Target, bacterial translation initiation factor IF-3 (the sequence may cover just one domain): MCKIMDYGKYKFEQKKKEKEAKKKQRAKMQNVKEIKFRVKIEDHDYRTKVKHIREFIEDGDKVKVWIWFRGRENVHPEIGERLAHRIIEDLSDIAKVEKPPKKEGRNMIFTLVPKQ

Starting design, a 72-residue minibinder: SAIEEFMRVIEEIARTPKSDVRRRAELTDRESDFFDLYMEQNATEVFRRAYELMKEYNFPEEWLKGYRAIFQ

Here is the predicted structure of the unmutated complex.
Amino acid sequence: MCKIMDYGKYKFEQKKKEKEAKKKQRAKMQNVKEIKFRVKIEDHDYRTKVKHIREFIEDGDKVKVWIWFRGRENVHPEIGERLAHRIIEDLSDIAKVEKPPKKEGRNMIFTLVPKQ
Amino acid sequence: SAIEEFMRVIEEIARTPKSDVRRRAELTDRESDFFDLYMEQNATEVFRRAYELMKEYNFPEEWLKGYRAIFQ
């Protein structure tokens, strides 16, 4: 037995690191990002926005997805449902649905969270 | 200005009887053009102003929900 270690200092620093990690994890779990899609979004813009959602989910964020309708389109909610399901399927490897798609007025809203 | 025209469209919707289906459809299309424009610009203050005007004219809750979510 030849080493004397400052166990109190070590334990204090470990507790501090754990406290900061827990605080960072809590703050990250509470971050909500918003991404907005026009219901008749073009494919290039679709891919760009899905890439951004993927990045947010990989960072541990919740993503509130917002699909908006023009007045004429509002009589065809199935268009938004198809878009919402396409997004969910494209991100199903890393995300799960927290709140399912629901139309509220001229908007369809759902929430994705990291699978883990 | 475009913002003032947007507010006038909202006021005109409020003044147009629901039975005037053609006119309301025309106004809703104009409102949609402004909605698209300002959604693409992330102009949340325009939507707050529109929301307050809609409340003044007692628009249906469906309209209010759609606008409120943008700036809150």

The site combines basic and aromatic side chains. The target's strands supply K36, R38, W66, W68, E104 and N107, its loops supply F69, R70, G105 and R106, and G71 and R72 lie in a helix. All structures and binding effects here come from computation, not from measurement.

The binder meets this surface with two helices. On helix 2, D29 forms a salt bridge with target R72, E31 with R106, and D33 and D36 with R70. Binder S32 sits among these arginines, while F35 and M39 lie against target W68. On helix 4, E62 meets target G105, the backbone of G66 hydrogen-bonds to N107, and A69 and I70 rest on W66. Each mutant is built on, and compared with, the best design so far, which we call the working design.

## Mutant 1: S32T+D36Y

What S32T+D36Y does, basically, is reduce predicted binding. Binder S32 lies against target R70 and hydrogen-bonds to R106 and the G71 backbone, while binder D36 pairs with R70 and hydrogen-bonds to W68. The mutant has no reliable pose, so we can only reason from these old contacts. Threonine adds a branch in what may be a tight spot, and tyrosine replaces a negative charge with a bulky ring. Either could be responsible.

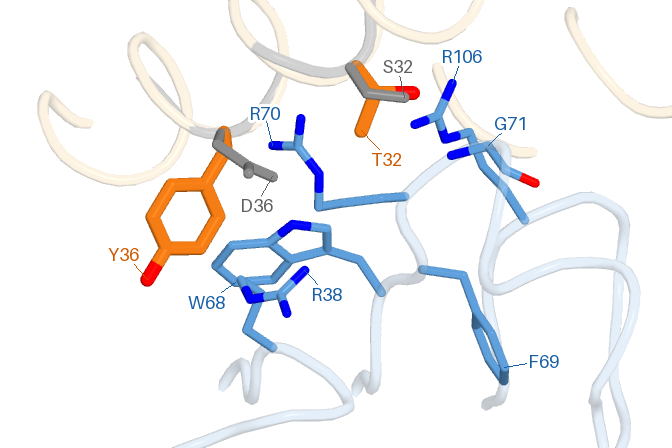
S32T+D36Y laid onto the earlier pose near target W68, R70, G71 and R106, with old side chains in gray, new ones in orange and target residues in blue. Dashes in these pictures mark polar contacts in a single prediction; the description keeps to bonds found in a majority of the models.

## Mutant 2: E31D+F35L

With E31D+F35L, the binder likely ranks far below the working design. Both helix 2 positions engage target R106, E31 through a salt bridge and F35 through a ring that also lies against W68. Aspartate keeps the charge but shortens the reach, and leucine stays hydrophobic but lacks a flat face. No dependable pose emerges, and the two effects cannot be separated.

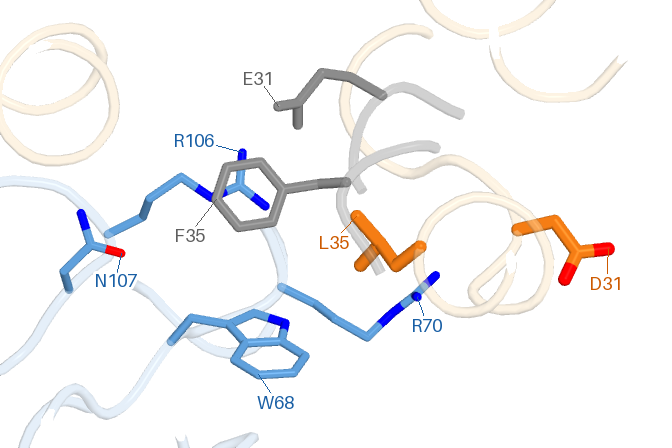
E31D+F35L laid onto the earlier pose, with target W68, R70, R106 and N107.

## Mutant 3: S32D

On the matter of S32D, predicted binding improves greatly. The pose shifts, and binder D32 keeps serine's contact with target R70 and its hydrogen bond to the G71 backbone while forming salt bridges with both R70 and R106. A short, negatively charged side chain seems well matched to the space between these positive groups. S32D enters the working design.

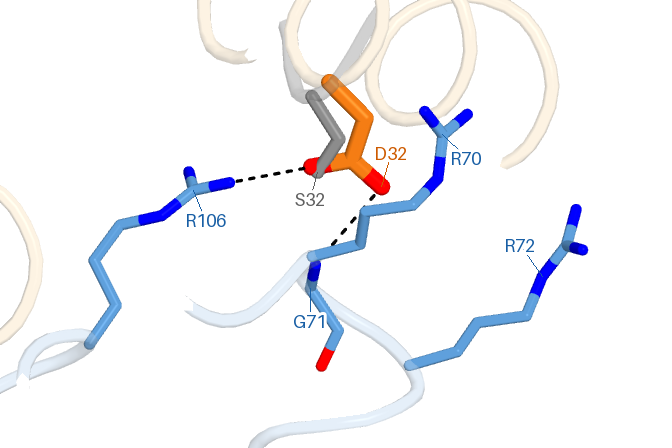
S32D with target R70, G71, R72 and R106.

## Mutant 4: D33K

The binder bearing D33K is predicted to stick to the target far worse than the working design. Binder D33, on helix 2, forms a salt bridge with target R70, and with lysine there the complex cannot be modelled with confidence. Charge reversal probably costs twice, removing an attraction and adding a repulsion.

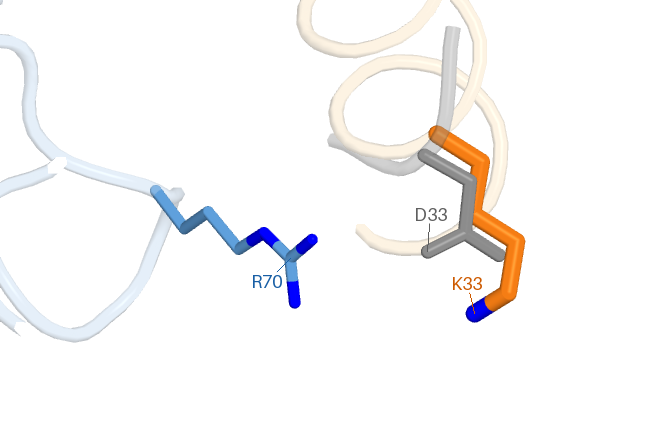
D33K with target R70.

## Mutant 5: Q41S+G66Q

Computed affinity following Q41S+G66Q turns out much lower. Binder position 41, on helix 2, has no lasting target contact as either residue. On helix 4, Q66 loses glycine's backbone hydrogen bond to target N107, but lies against G105 and R106 and hydrogen-bonds to R106. These new contacts do not explain the drop. A side chain may crowd the helix's approach to the loop, though Q41S could also contribute.

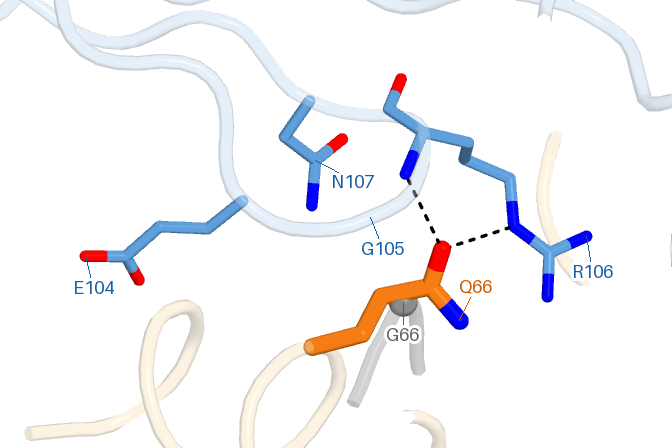
G66Q with target E104, G105, R106 and N107.

## Mutant 6: D29Y

What D29Y does, basically, is sharply reduce predicted binding. At this stage binder D29, on helix 2, pairs with target R72. Tyrosine can stack against arginine in principle, but here no reliable pose results. The lost charge, the added bulk or both may be to blame.

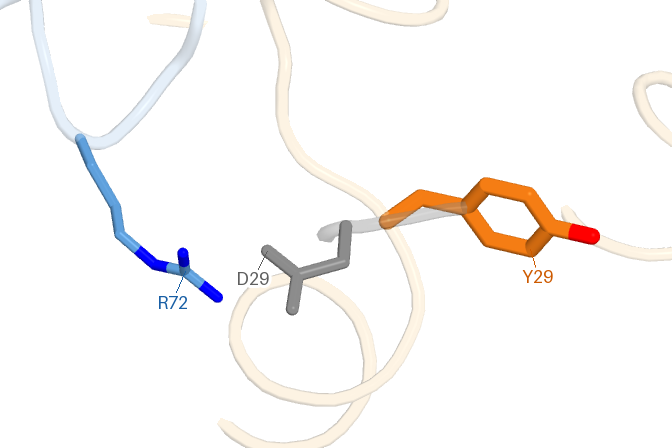
D29Y laid onto the earlier pose, with target R72.

## Mutant 7: D29E+F35Y

With D29E+F35Y, the binder likely ranks above the working design. Binder E29 keeps the salt bridge to target R72 using a longer side chain. Binder Y35 keeps the ring against W68 and R106, and its hydroxyl allows a hydrogen bond to N107. That bond is a plausible source of the gain, although this pair does not isolate it. Both mutations are carried forward.

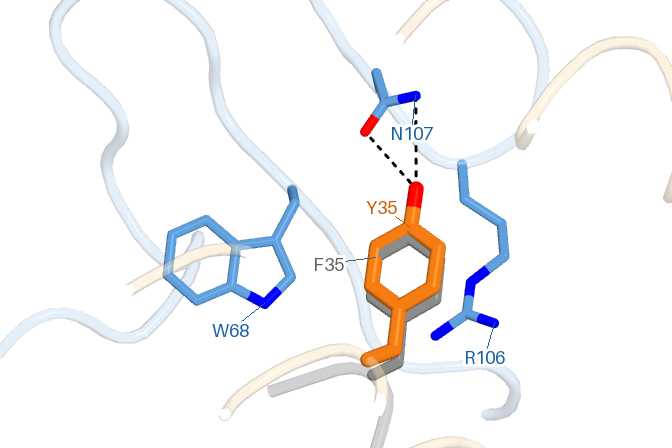
F35Y with target W68, R106 and N107.

## Mutant 8: L37K+A69Y

On the matter of L37K+A69Y, predicted binding improves. Binder position 37, on helix 2, has no persistent target contact before or after. On helix 4, A69 rests on target W66, whereas the larger Y69 lies against E104 and G105. The backbone hydrogen bond from binder G66 to N107 disappears. The ring may compensate by covering more of the target, but an indirect benefit from L37K remains possible. Both join the working design.

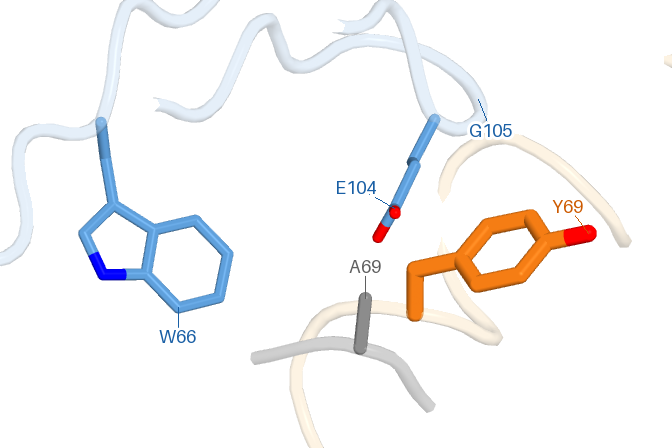
A69Y with target W66, E104 and G105.

## Mutant 9: D32Q

The binder bearing D32Q is expected to stick to the target far worse than the working design. It adopts a different pose, in which Q32 still touches target R70 but lacks the salt bridges to R70 and R106 and the hydrogen bond to G71. Together with S32D, this suggests that polarity alone is not enough at binder position 32, and that a short acid fits best.

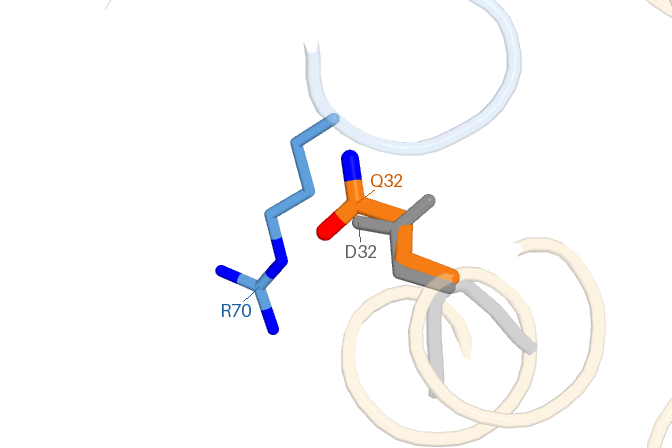
D32Q with target R70, the old binder laid onto the new pose.

## Mutant 10: Y35F+Y67A

Predicted affinity following Y35F+Y67A turns out much lower, and the pose becomes uncertain. Y35F removes the hydroxyl that reaches target N107, while Y67A strips a large ring from a helix 4 position that only grazes R106. Earlier designs dock with F35, so the missing hydroxyl seems unlikely to be the whole explanation.

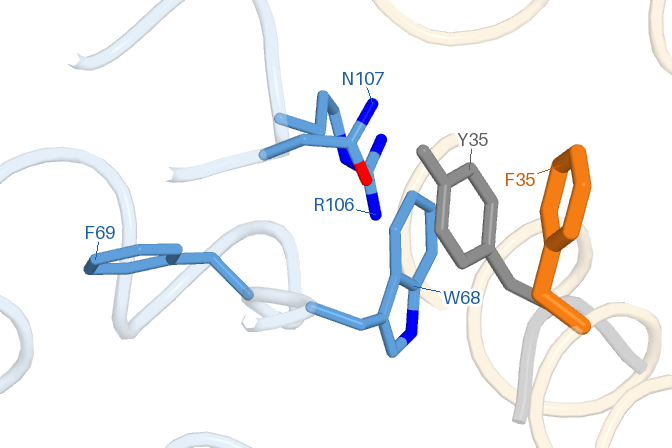
Y35F with target W68, F69, R106 and N107.

## Mutant 11: Y67Q

What Y67Q does, basically, is cut predicted binding severely, leaving no trustworthy pose. The faint contact between binder Y67 and target R106 does not account for this. The ring may instead support the binder's own fold and hold helix 4 in place, which would also fit the preceding mutant.

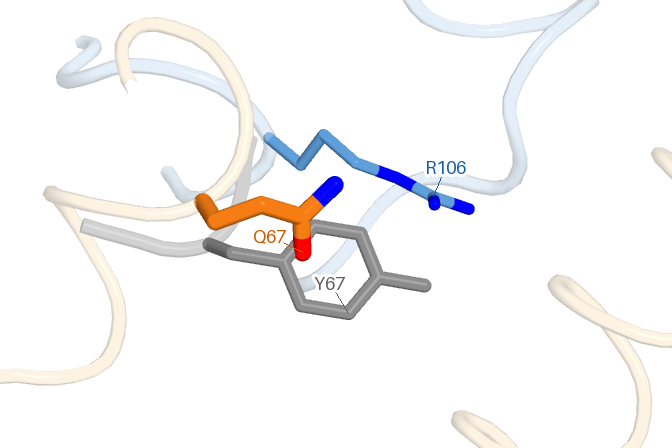
Y67Q with target R106.

## Mutant 12: E31N+E40K

With E31N+E40K, the binder likely ranks far below the working design. Neutral N31 only brushes target R106, where E31 forms a salt bridge. Further along helix 2, K40 lies against W68 just as E40 does. Elsewhere, binder D32 loses its salt bridge to R70, while binder E29 gains a backbone hydrogen bond with R70 and Y69 gains contact with W66. Both mutations make the binder less negative, which probably suits this basic site poorly.

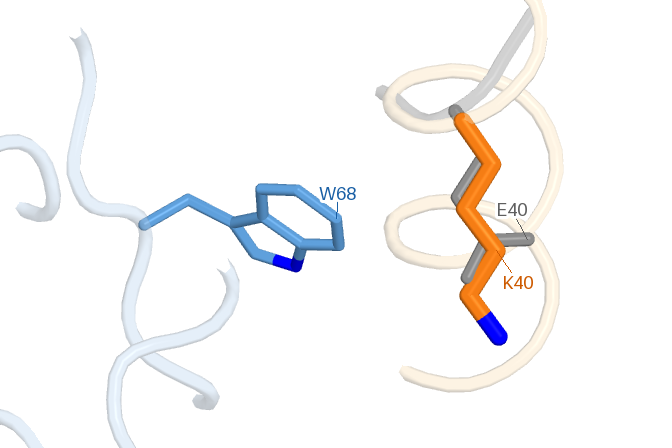
E40K with target W68.

## Mutant 13: D33Q+Y35D

On the matter of D33Q+Y35D, predicted binding suffers badly, and no reliable pose is found. D33Q removes the charge that pairs with target R70. Y35D removes the ring that lies on W68 and R106 and hydrogen-bonds to N107. Net charge is unchanged, so the placement of acids, the ring, or both appear to matter beyond overall charge.

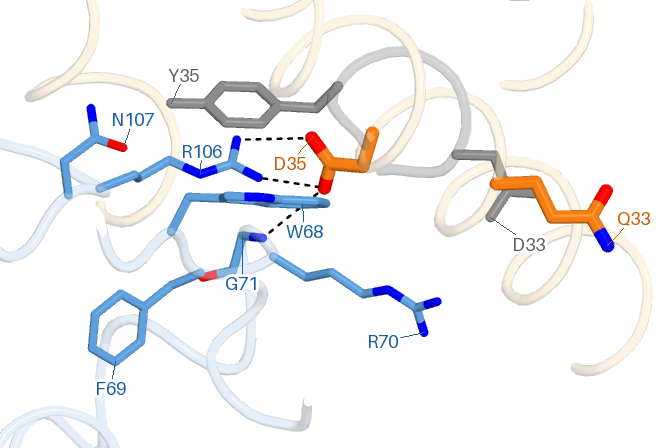
D33Q+Y35D with target W68, R70, R106 and N107.

## Mutant 14: K65Y+Y69R

The binder bearing K65Y+Y69R is predicted to stick to the target worse than the working design. On helix 4, K65 hardly reaches target G105 and R106, whereas Y65 lies against E104 and G105, the patch Y69 had covered. R69 contacts I109 and forms a salt bridge with E104, and binder D36 gains one with R38. However, R69 also comes close to target K64. That repulsion may outweigh the gains, though neither mutation is tested alone.

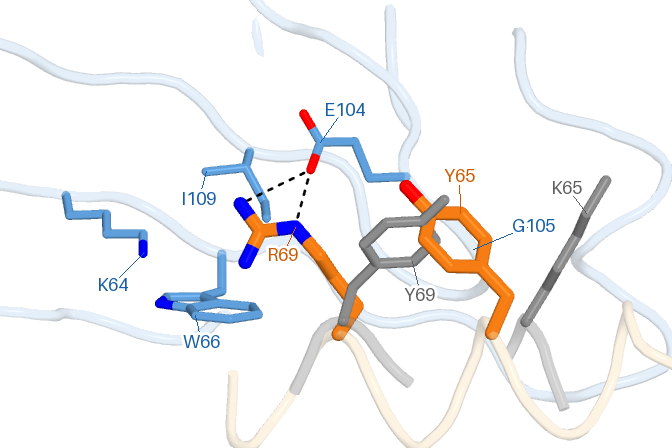
K65Y+Y69R with target K64, W66, E104, G105 and I109.

## Mutant 15: Y35L

Computed affinity following Y35L turns out much lower, with no dependable pose. Leucine can offer neither tyrosine's flat face to target W68 and R106 nor its hydrogen bond to N107. Since designs dock with F35 or Y35 but not with L35 or D35, this binder position probably needs an aromatic ring.

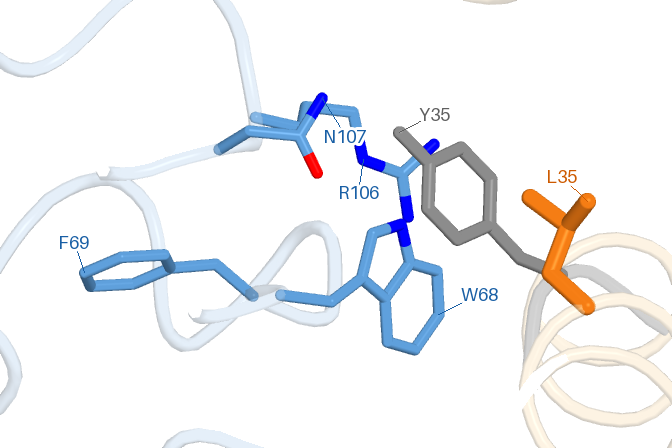
Y35L with target W68, F69, R106 and N107.

## Mutant 16: M39V+N42W

What M39V+N42W does, basically, is greatly reduce predicted binding. Binder M39 lies against target K36 and W68, and N42, in the loop after helix 2, hydrogen-bonds to K36. Valine is shorter and less suited to a helix, while tryptophan puts a large ring in place of a small amide. The mutant's pose is too uncertain to show which matters more.

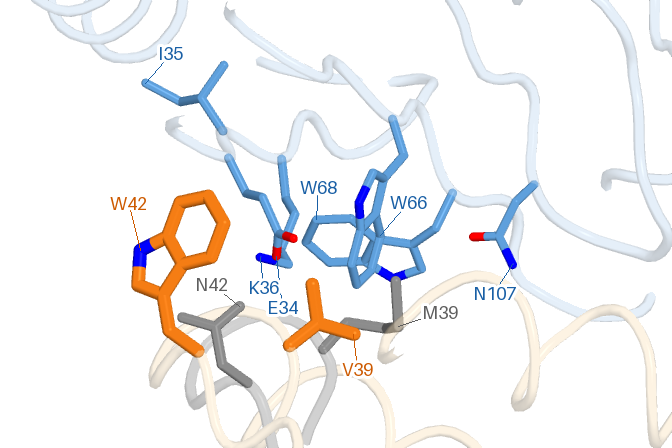
M39V+N42W with target K36, W66, W68 and N107.

## Mutant 17: E29I+G66K

With E29I+G66K, the binder likely ranks far below the working design, and it has no convincing pose. By now binder E29 only skims target R70 and R72, and G66 only skims G105, R106 and N107, so lost contacts explain little. Isoleucine removes a negative charge near the arginines, and lysine adds bulk and positive charge near R106. Either could disfavor docking.

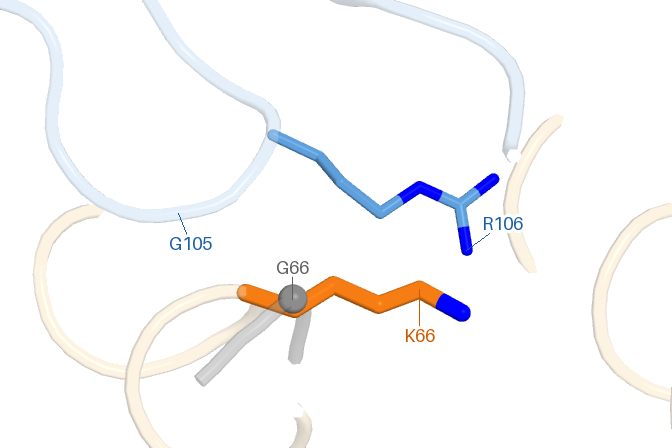
G66K with target G105 and R106.

## Mutant 18: M39K

On the matter of M39K, predicted binding suffers heavily. Binder M39 fits against target K36 and W68, whereas K39 keeps no stable contact with the target. The two side chains are similar in length, so the likely problem is a positive charge placed beside K36 on a spot suited to nonpolar contact.

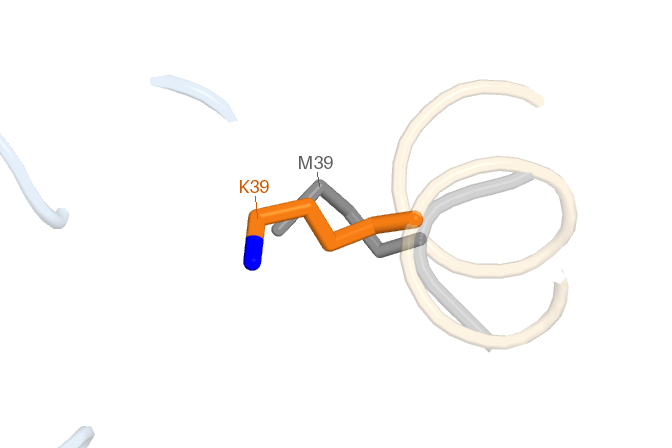
M39K with the old binder laid onto the new pose and no target residue close enough to be drawn.

## The final design and the target's preferences

The best design overall is mutant 8, which carries D29E+S32D+F35Y+L37K+A69Y. It is predicted to bind far better than the start, and its interface is modelled with confidence.

Final sequence: SAIEEFMRVIEEIARTPKSDVRRRAELTEREDDFYDKYMEQNATEVFRRAYELMKEYNFPEEWLKGYRYIFQ

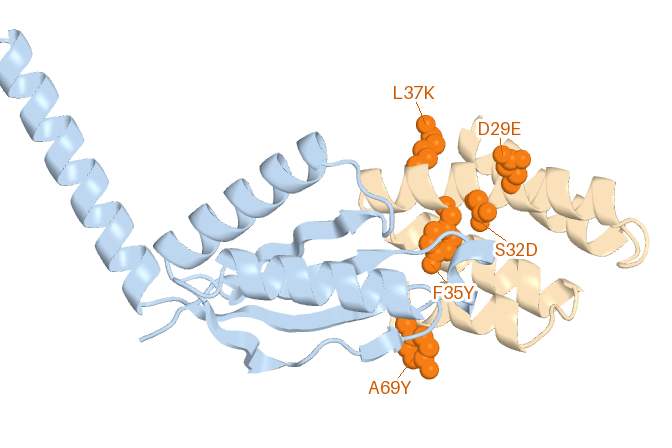
The whole final complex, with the target in pale blue, the binder in pale orange and the side chains that differ from the start as orange spheres.

The predictions favor an acidic face on helix 2 against the target's arginines. Binder D32 is central, reaching R70, R106 and the G71 backbone, with E31 pairing with R106 and D33 and D36 with R70. An acid is also preferred at position 29, although its final contacts are light.

Next to these charges, the models favor an aromatic ring at binder position 35, with tyrosine covering target W68 and R106 and reaching N107. Position 39 suits a long, uncharged side chain against K36 and W68, flanked by E40 on W68 and N42 bonding to K36. On helix 4, the best design places Y69 over target E104 and G105 and retains G66 and Y67, though the evidence for positions 66 and 69 comes only from paired mutations.

The predictions argue against neutralizing or reversing the acids that face the arginines, putting lysine at position 39, and removing the ring at 35 or 67. More tentatively, they also disfavor a long side chain at binder position 66 and a positive charge near target K64.